# Mutations at the interface of a minibinder and a BsuBI/PstI endonuclease domain protein

The target is a bacterial BsuBI/PstI restriction endonuclease domain-containing protein.

Target sequence: MARIPVRIKDGETITLSAGEHSELIRASLEEFSPRFVPNGELIYVGDTGSKWGYFDRALLKSLRVGVGQHGKMPDVVIYFREKNWLILAEAVTSSGPVDGRRHTELSELFSNSTAGLVYVTAFPSRGEVMRKYLSMIAWETEVWSADAPTHLIHFNGSRFLGPYSK

Starting minibinder sequence: GSIKRIEVIIVEPEPIIFILELDSKENKLRLYYKDSNGKEHNKVESSDKDEFIRRNEELIDKEDLEIMIERAKALSLEDGIDVNESQ

Every structure described here, and every gain, loss or lack of change in binding, is computed rather than measured.

## The first strand and its adjoining loop

What E7→S + V8→L produces is tighter predicted binding than the starting design, and this variant becomes the baseline. Both positions lie in the binder's first strand. S7 keeps the backbone hydrogen bond to target H154 but gives up the glutamate's packing on F160, while L8 only grazes target I153, which valine packed against. Binder I9 shifts from target F160 toward G162 and P163. These contacts do not clearly explain the gain.

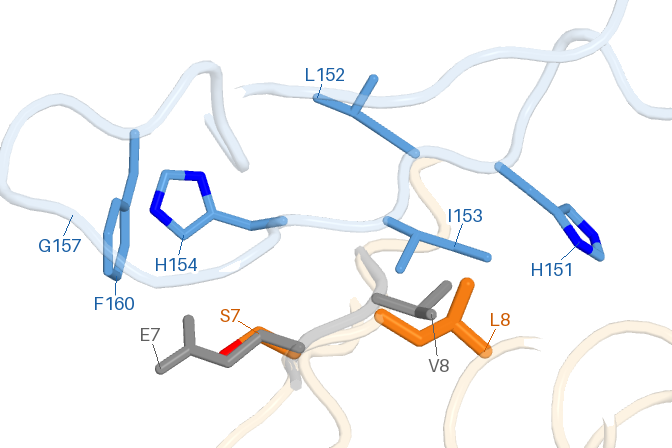
E7→S + V8→L near target I153, H154 and F160, with old side chains in gray, new ones in orange and target residues in blue. Here and below, any dashes link polar atoms that lie close in one sampled model; the discussion ignores those that don't recur across predictions.

Introducing V11→P + P15→I + Y33→E + N42→L decreases the predicted affinity. In the binder's loop, V11 rests on target R35, F36 and T150 and forms a backbone hydrogen bond to T150. Proline, which has no amide hydrogen to donate, retains only the F36 contact. That is a plausible cause, although the other mutations may contribute: I15 still meets target P163, and binder positions 33 and 42 remain without lasting target contacts.

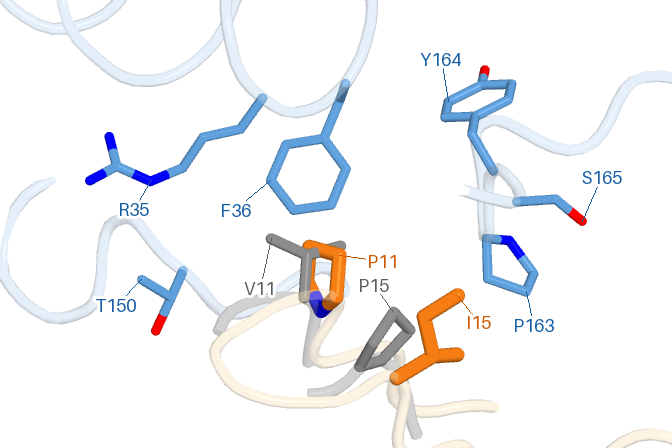
V11→P + P15→I with target R35, F36, T150 and P163.

The R5→K + I9→M variant is predicted to bind about as tightly as the baseline, which is retained. Binder K5 adds a backbone hydrogen bond to target G157. M9 keeps its backbone bond to target L152 and exchanges G162 and P163 for F36, apparently trading one nonpolar contact surface for another.

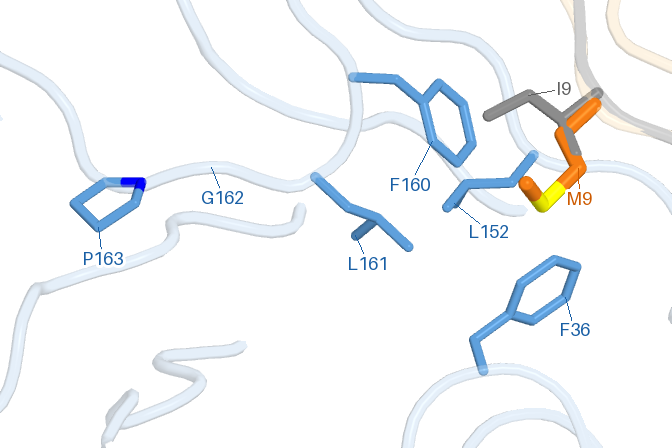
I9→M among target F36, L152, G162 and P163.

## The second helix and the loop contacts

For V11→N + R71→I, the predicted affinity is lower than the baseline's. Binder N11 preserves the backbone bond to target T150 but no longer packs on R35 or T150. In the binder's second helix, R71 donates hydrogen bonds to the backbone of target S135 and I137. Isoleucine packs on target L134 and F155 but cannot replace those bonds. Either loss could account for the decline.

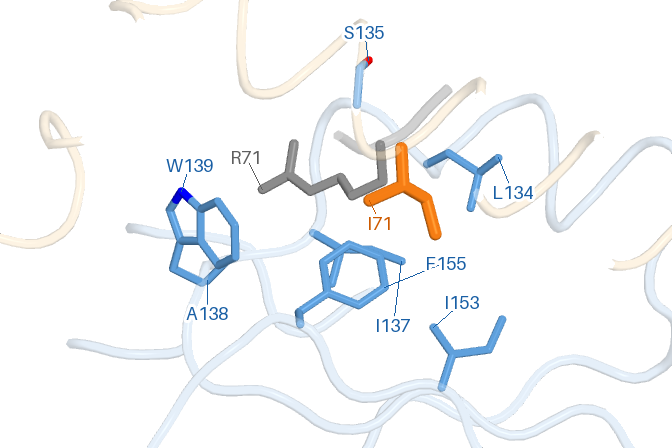
R71→I beside target L134, S135, I137 and F155.

The calculations indicate that E12→Q + I67→N strongly disfavors complex formation. Neutral Q12 loses the binder loop's salt bridge to target R35, and neighboring V11 loses its packing on R35 and T150. Binder I67 fills a patch formed by target R126, M130, R131, L134 and I153. Asparagine bonds to the R126 backbone but packs only on M130 and L134. Losing both a charge pair and nonpolar burial probably explains the size of the drop.

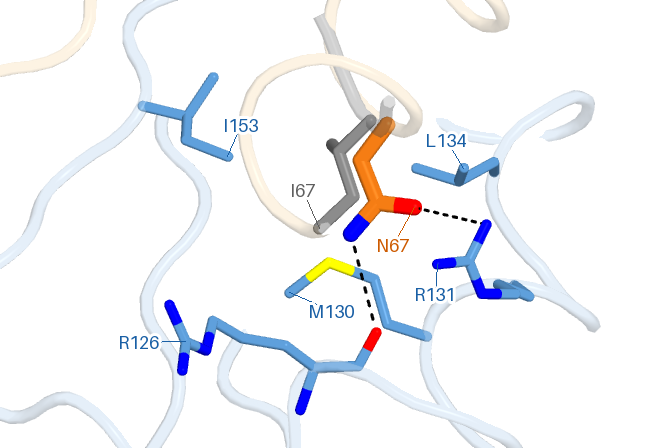
I67→N with target R126, M130, R131, L134 and I153.

What I10→F + P15→V produces is much weaker predicted binding. Binder F10 packs on target H151, as isoleucine does, while V15 scarcely reaches target P163. Binder I9 also loses P163, and R71 its bond to target S135. The changes seem modest for such a drop, though a bulkier strand residue or the loss of a loop-stiffening proline could disturb the binder's shape.

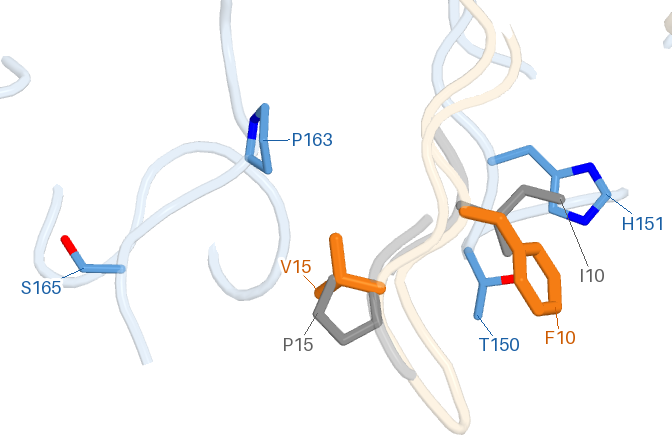
I10→F + P15→V near target H151 and P163.

Introducing M68→I alone decreases the predicted affinity. The flexible methionine extends from the binder's second helix to target I153, whereas the shorter, branched isoleucine makes no lasting contact. Binder K4 and R5 gain contacts with target W139 and N156, respectively, but these evidently do not compensate. Reach seems to matter here as well as hydrophobicity.

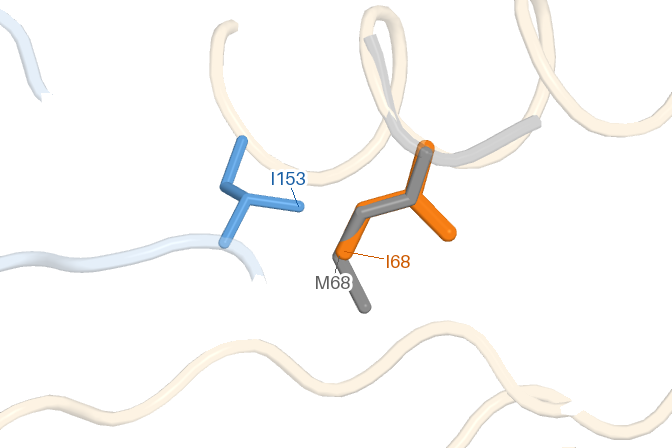
M68→I opposite target I153.

The D64→P variant is predicted to bind less tightly than the baseline. Binder D64, early in the second helix, forms a salt bridge with target R126 and a hydrogen bond with H151. Proline can make neither, and binder D61 also loses its salt bridge to R126. This suggests that the target arginine needs acidic partners, although proline may also strain the helix.

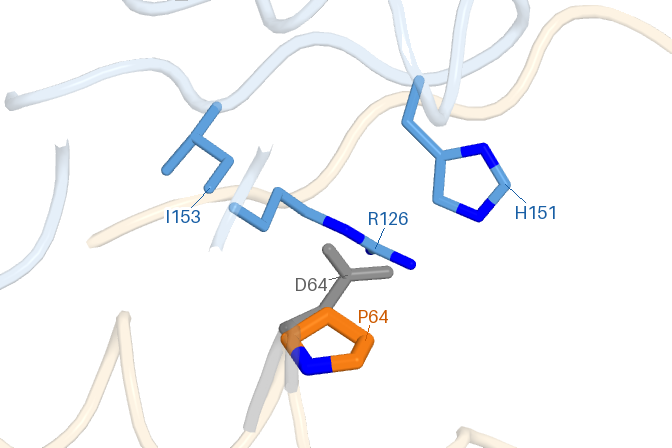
D64→P beside target R126 and H151.

## The paired strand and the W139 surface

For R5→I + S7→T, the predicted affinity is about the same as the baseline's, so neither mutation is kept. Binder T7 maintains the backbone bond to target H154 and I5 adds one to N156, while binder I9 and I17 lose their packing on target P163. Strand pairing uses main-chain atoms, which may explain why different side chains are tolerated here.

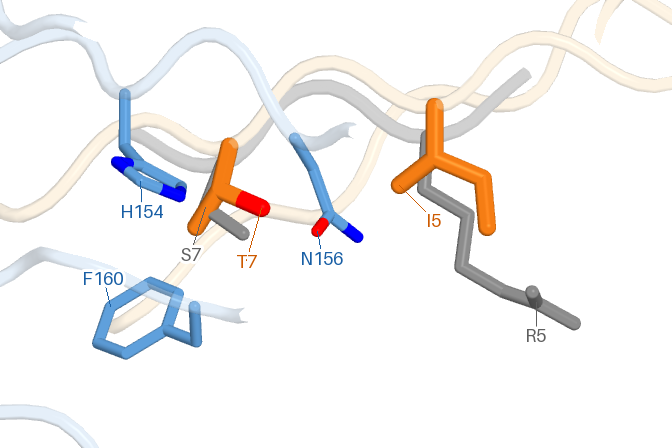
R5→I + S7→T along target H154, N156 and F160.

The calculations indicate that I17→K + L75→F favors complex formation, and the pair enters the baseline. K17, in the binder's second strand, packs on target P163 as isoleucine did. In the second helix, L75 had no persistent contact, whereas F75 meets target A138, W139 and F155. Binder R71 also regains a bond to the backbone of target L134. The new packing may help, but its effect cannot be separated from that of the lysine.

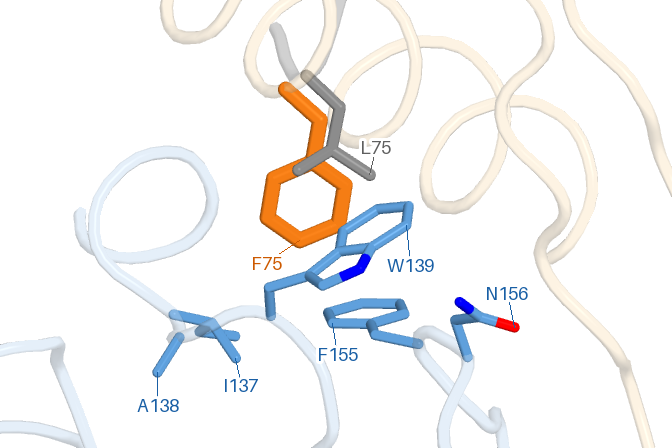
L75→F against target A138, W139 and F155.

What E12→N + F75→V produces is weaker predicted binding. Binder N12 loses both the salt bridge to target R35 and the packing on T150, and V11 again loses its packing on both residues. The smaller V75 reaches only target W139. The resemblance to the earlier design containing E12→Q points toward the loop, although neither design isolates position 12.

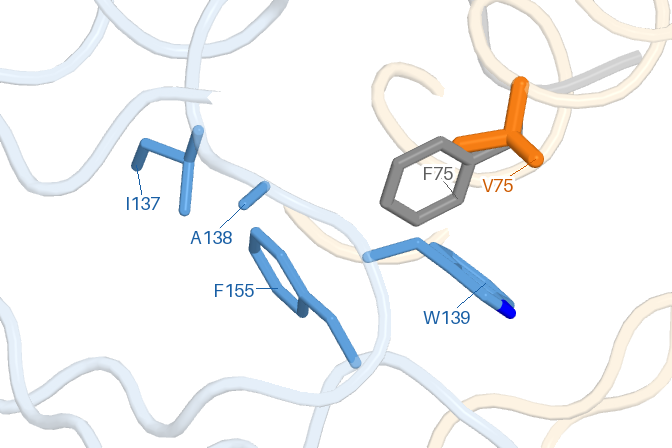
F75→V near target A138, W139 and F155.

Introducing F75→Q alone increases the predicted affinity and gives a new baseline. Like valine, binder Q75 packs only on target W139, so the wider aromatic contact is dispensable. Binder L8 gains target H151, while I9 and K17 lose P163. The contacts leave the improvement unexplained, though a polar, helix-friendly side chain may suit a partly exposed site.

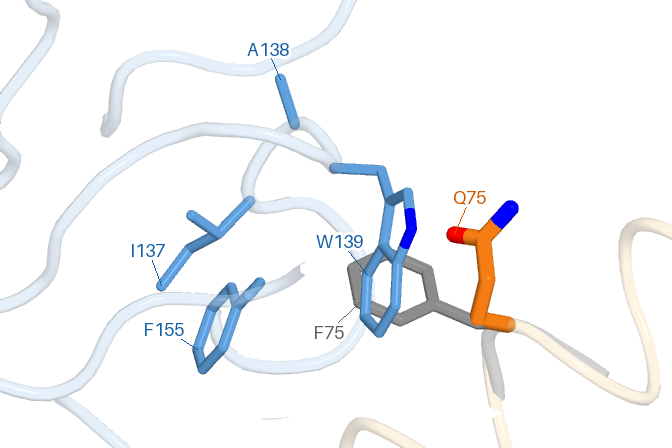
F75→Q near target A138, W139 and F155.

## The strand and helix faces around H151 and F160

The S7→N + L8→T + I10→R + K17→P variant is predicted to bind far less tightly than the baseline, despite added contacts. Binder N7 and P17 pack on target F160, T8 bonds to the L152 backbone, and R10 still meets H151. Binder E63 gains a salt bridge to target R126 but approaches the like-charged D147. Proline within the binder's second strand and polar replacements for nonpolar residues in the first could destabilize its sheet, but no single cause is established.

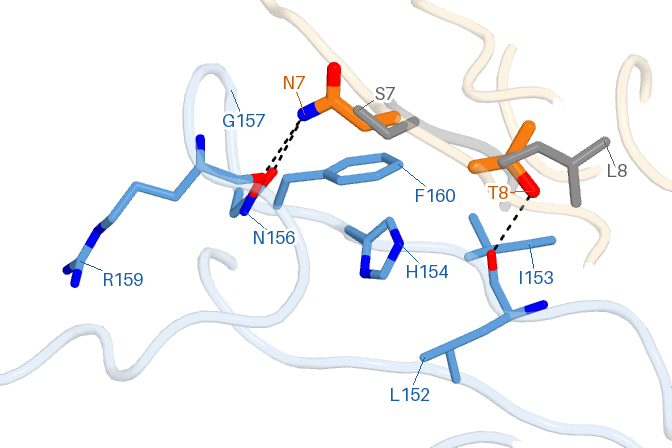
S7→N + L8→T along target L152, I153, H154 and F160.

For I67→E + E70→Y, the predicted affinity is lower than the baseline's. Binder E67 retains target M130 and L134 but loses R126, R131 and I153, and D64 loses its bond to target H151. Binder Y70 adds target S135 to its L134 contact. As with asparagine, a polar residue at binder position 67 seems a poor match for this largely nonpolar patch, although both were tested alongside another mutation.

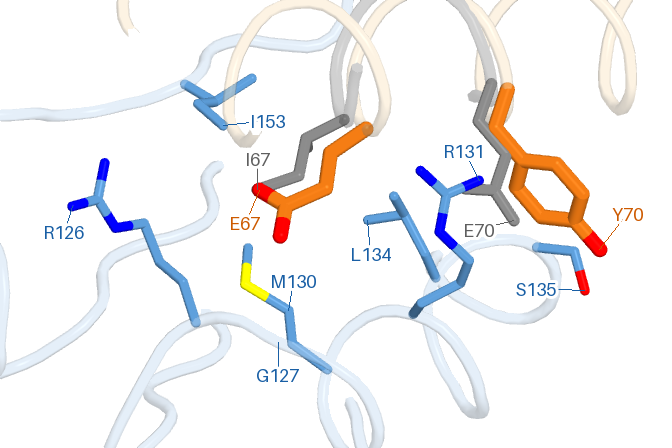
I67→E + E70→Y with target R126, M130, R131, L134, S135 and I153.

The calculations indicate that R5→L is roughly neutral toward complex formation, and the baseline keeps arginine. Binder L5 preserves the backbone bond to target N156 and adds a backbone bond and packing with G157. Together with the lysine and isoleucine variants, this suggests that side-chain identity matters little here.

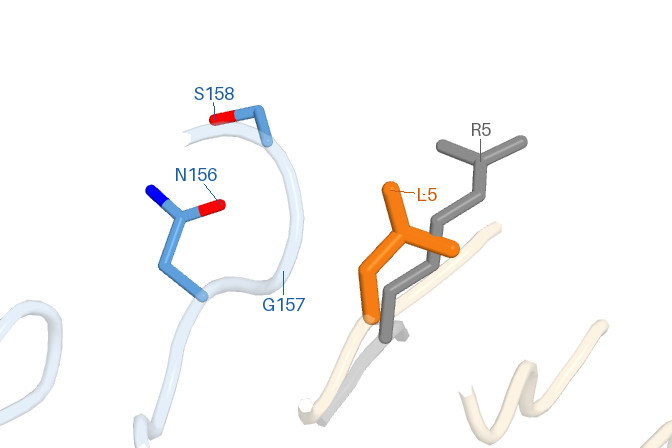
R5→L beside target N156, G157 and S158.

What I9→W + I16→R + Y33→R + K43→L produces is tighter predicted binding, and all of these mutations are kept. In the baseline, binder I9 contributes only its backbone bond to target L152. Tryptophan retains that bond and spreads its large ring over target F36, F160 and L161. Binder K34 also gains packing on target F160, and S7 a bond to the R159 backbone. W9 is the likeliest contributor, but binder positions 16, 33 and 43, which have no lasting target contact, could act through the fold.

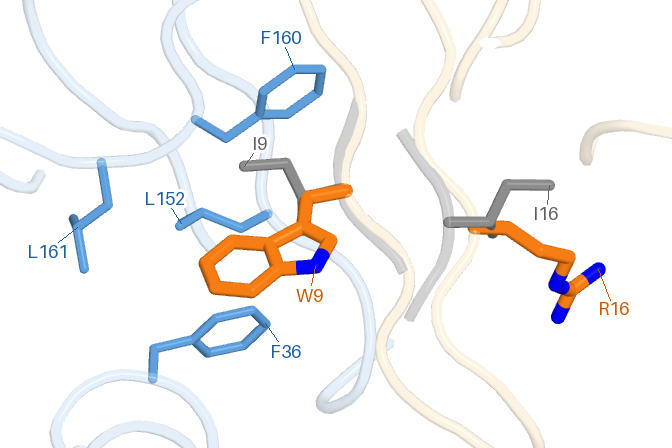
I9→W + I16→R with target F36, L152, F160 and L161.

## What the target favors

This last design is the best overall, with a confidently modelled interface and far stronger predicted binding than the start. It carries E7→S + V8→L + I9→W + I16→R + I17→K + Y33→R + K43→L + L75→Q.

Final sequence: GSIKRISLWIVEPEPRKFILELDSKENKLRLYRKDSNGKEHNLVESSDKDEFIRRNEELIDKEDLEIMIERAKAQSLEDGIDVNESQ

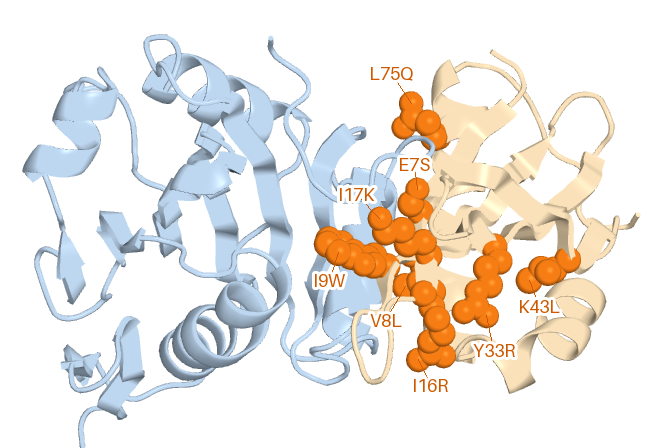
The whole final complex, with the target in pale blue, the binder in pale orange and side chains that differ from the start as orange spheres.

The predictions favor a binder strand that pairs with the backbone of target L152 and H154, with serine at binder position 7, isoleucine at 10 and a large aromatic residue at 9 to cover target F36, F160 and L161. Binder position 5 accepts either basic or aliphatic side chains. In the following loop, the favored designs keep nonpolar V11, with its backbone bond to target T150, and acidic E12 opposite target R35.

Along the binder's second helix, the predictions favor acidic D61 and D64 near target R126, nonpolar I67 against target M130 and L134, and a long methionine at 68 to reach target I153. Binder R71 supplies hydrogen bonds to the target backbone around L134 and I137, and at binder position 75 glutamine is preferred to phenylalanine beside target W139.

The clearest binder changes to avoid are proline at 64 and isoleucine at 68, each unfavorable alone. Combined mutations also argue, less directly, against proline at 11 or 17, removal of P15, replacement of I10, loss of charge at 12 or 71, and polar residues at 11 or 67.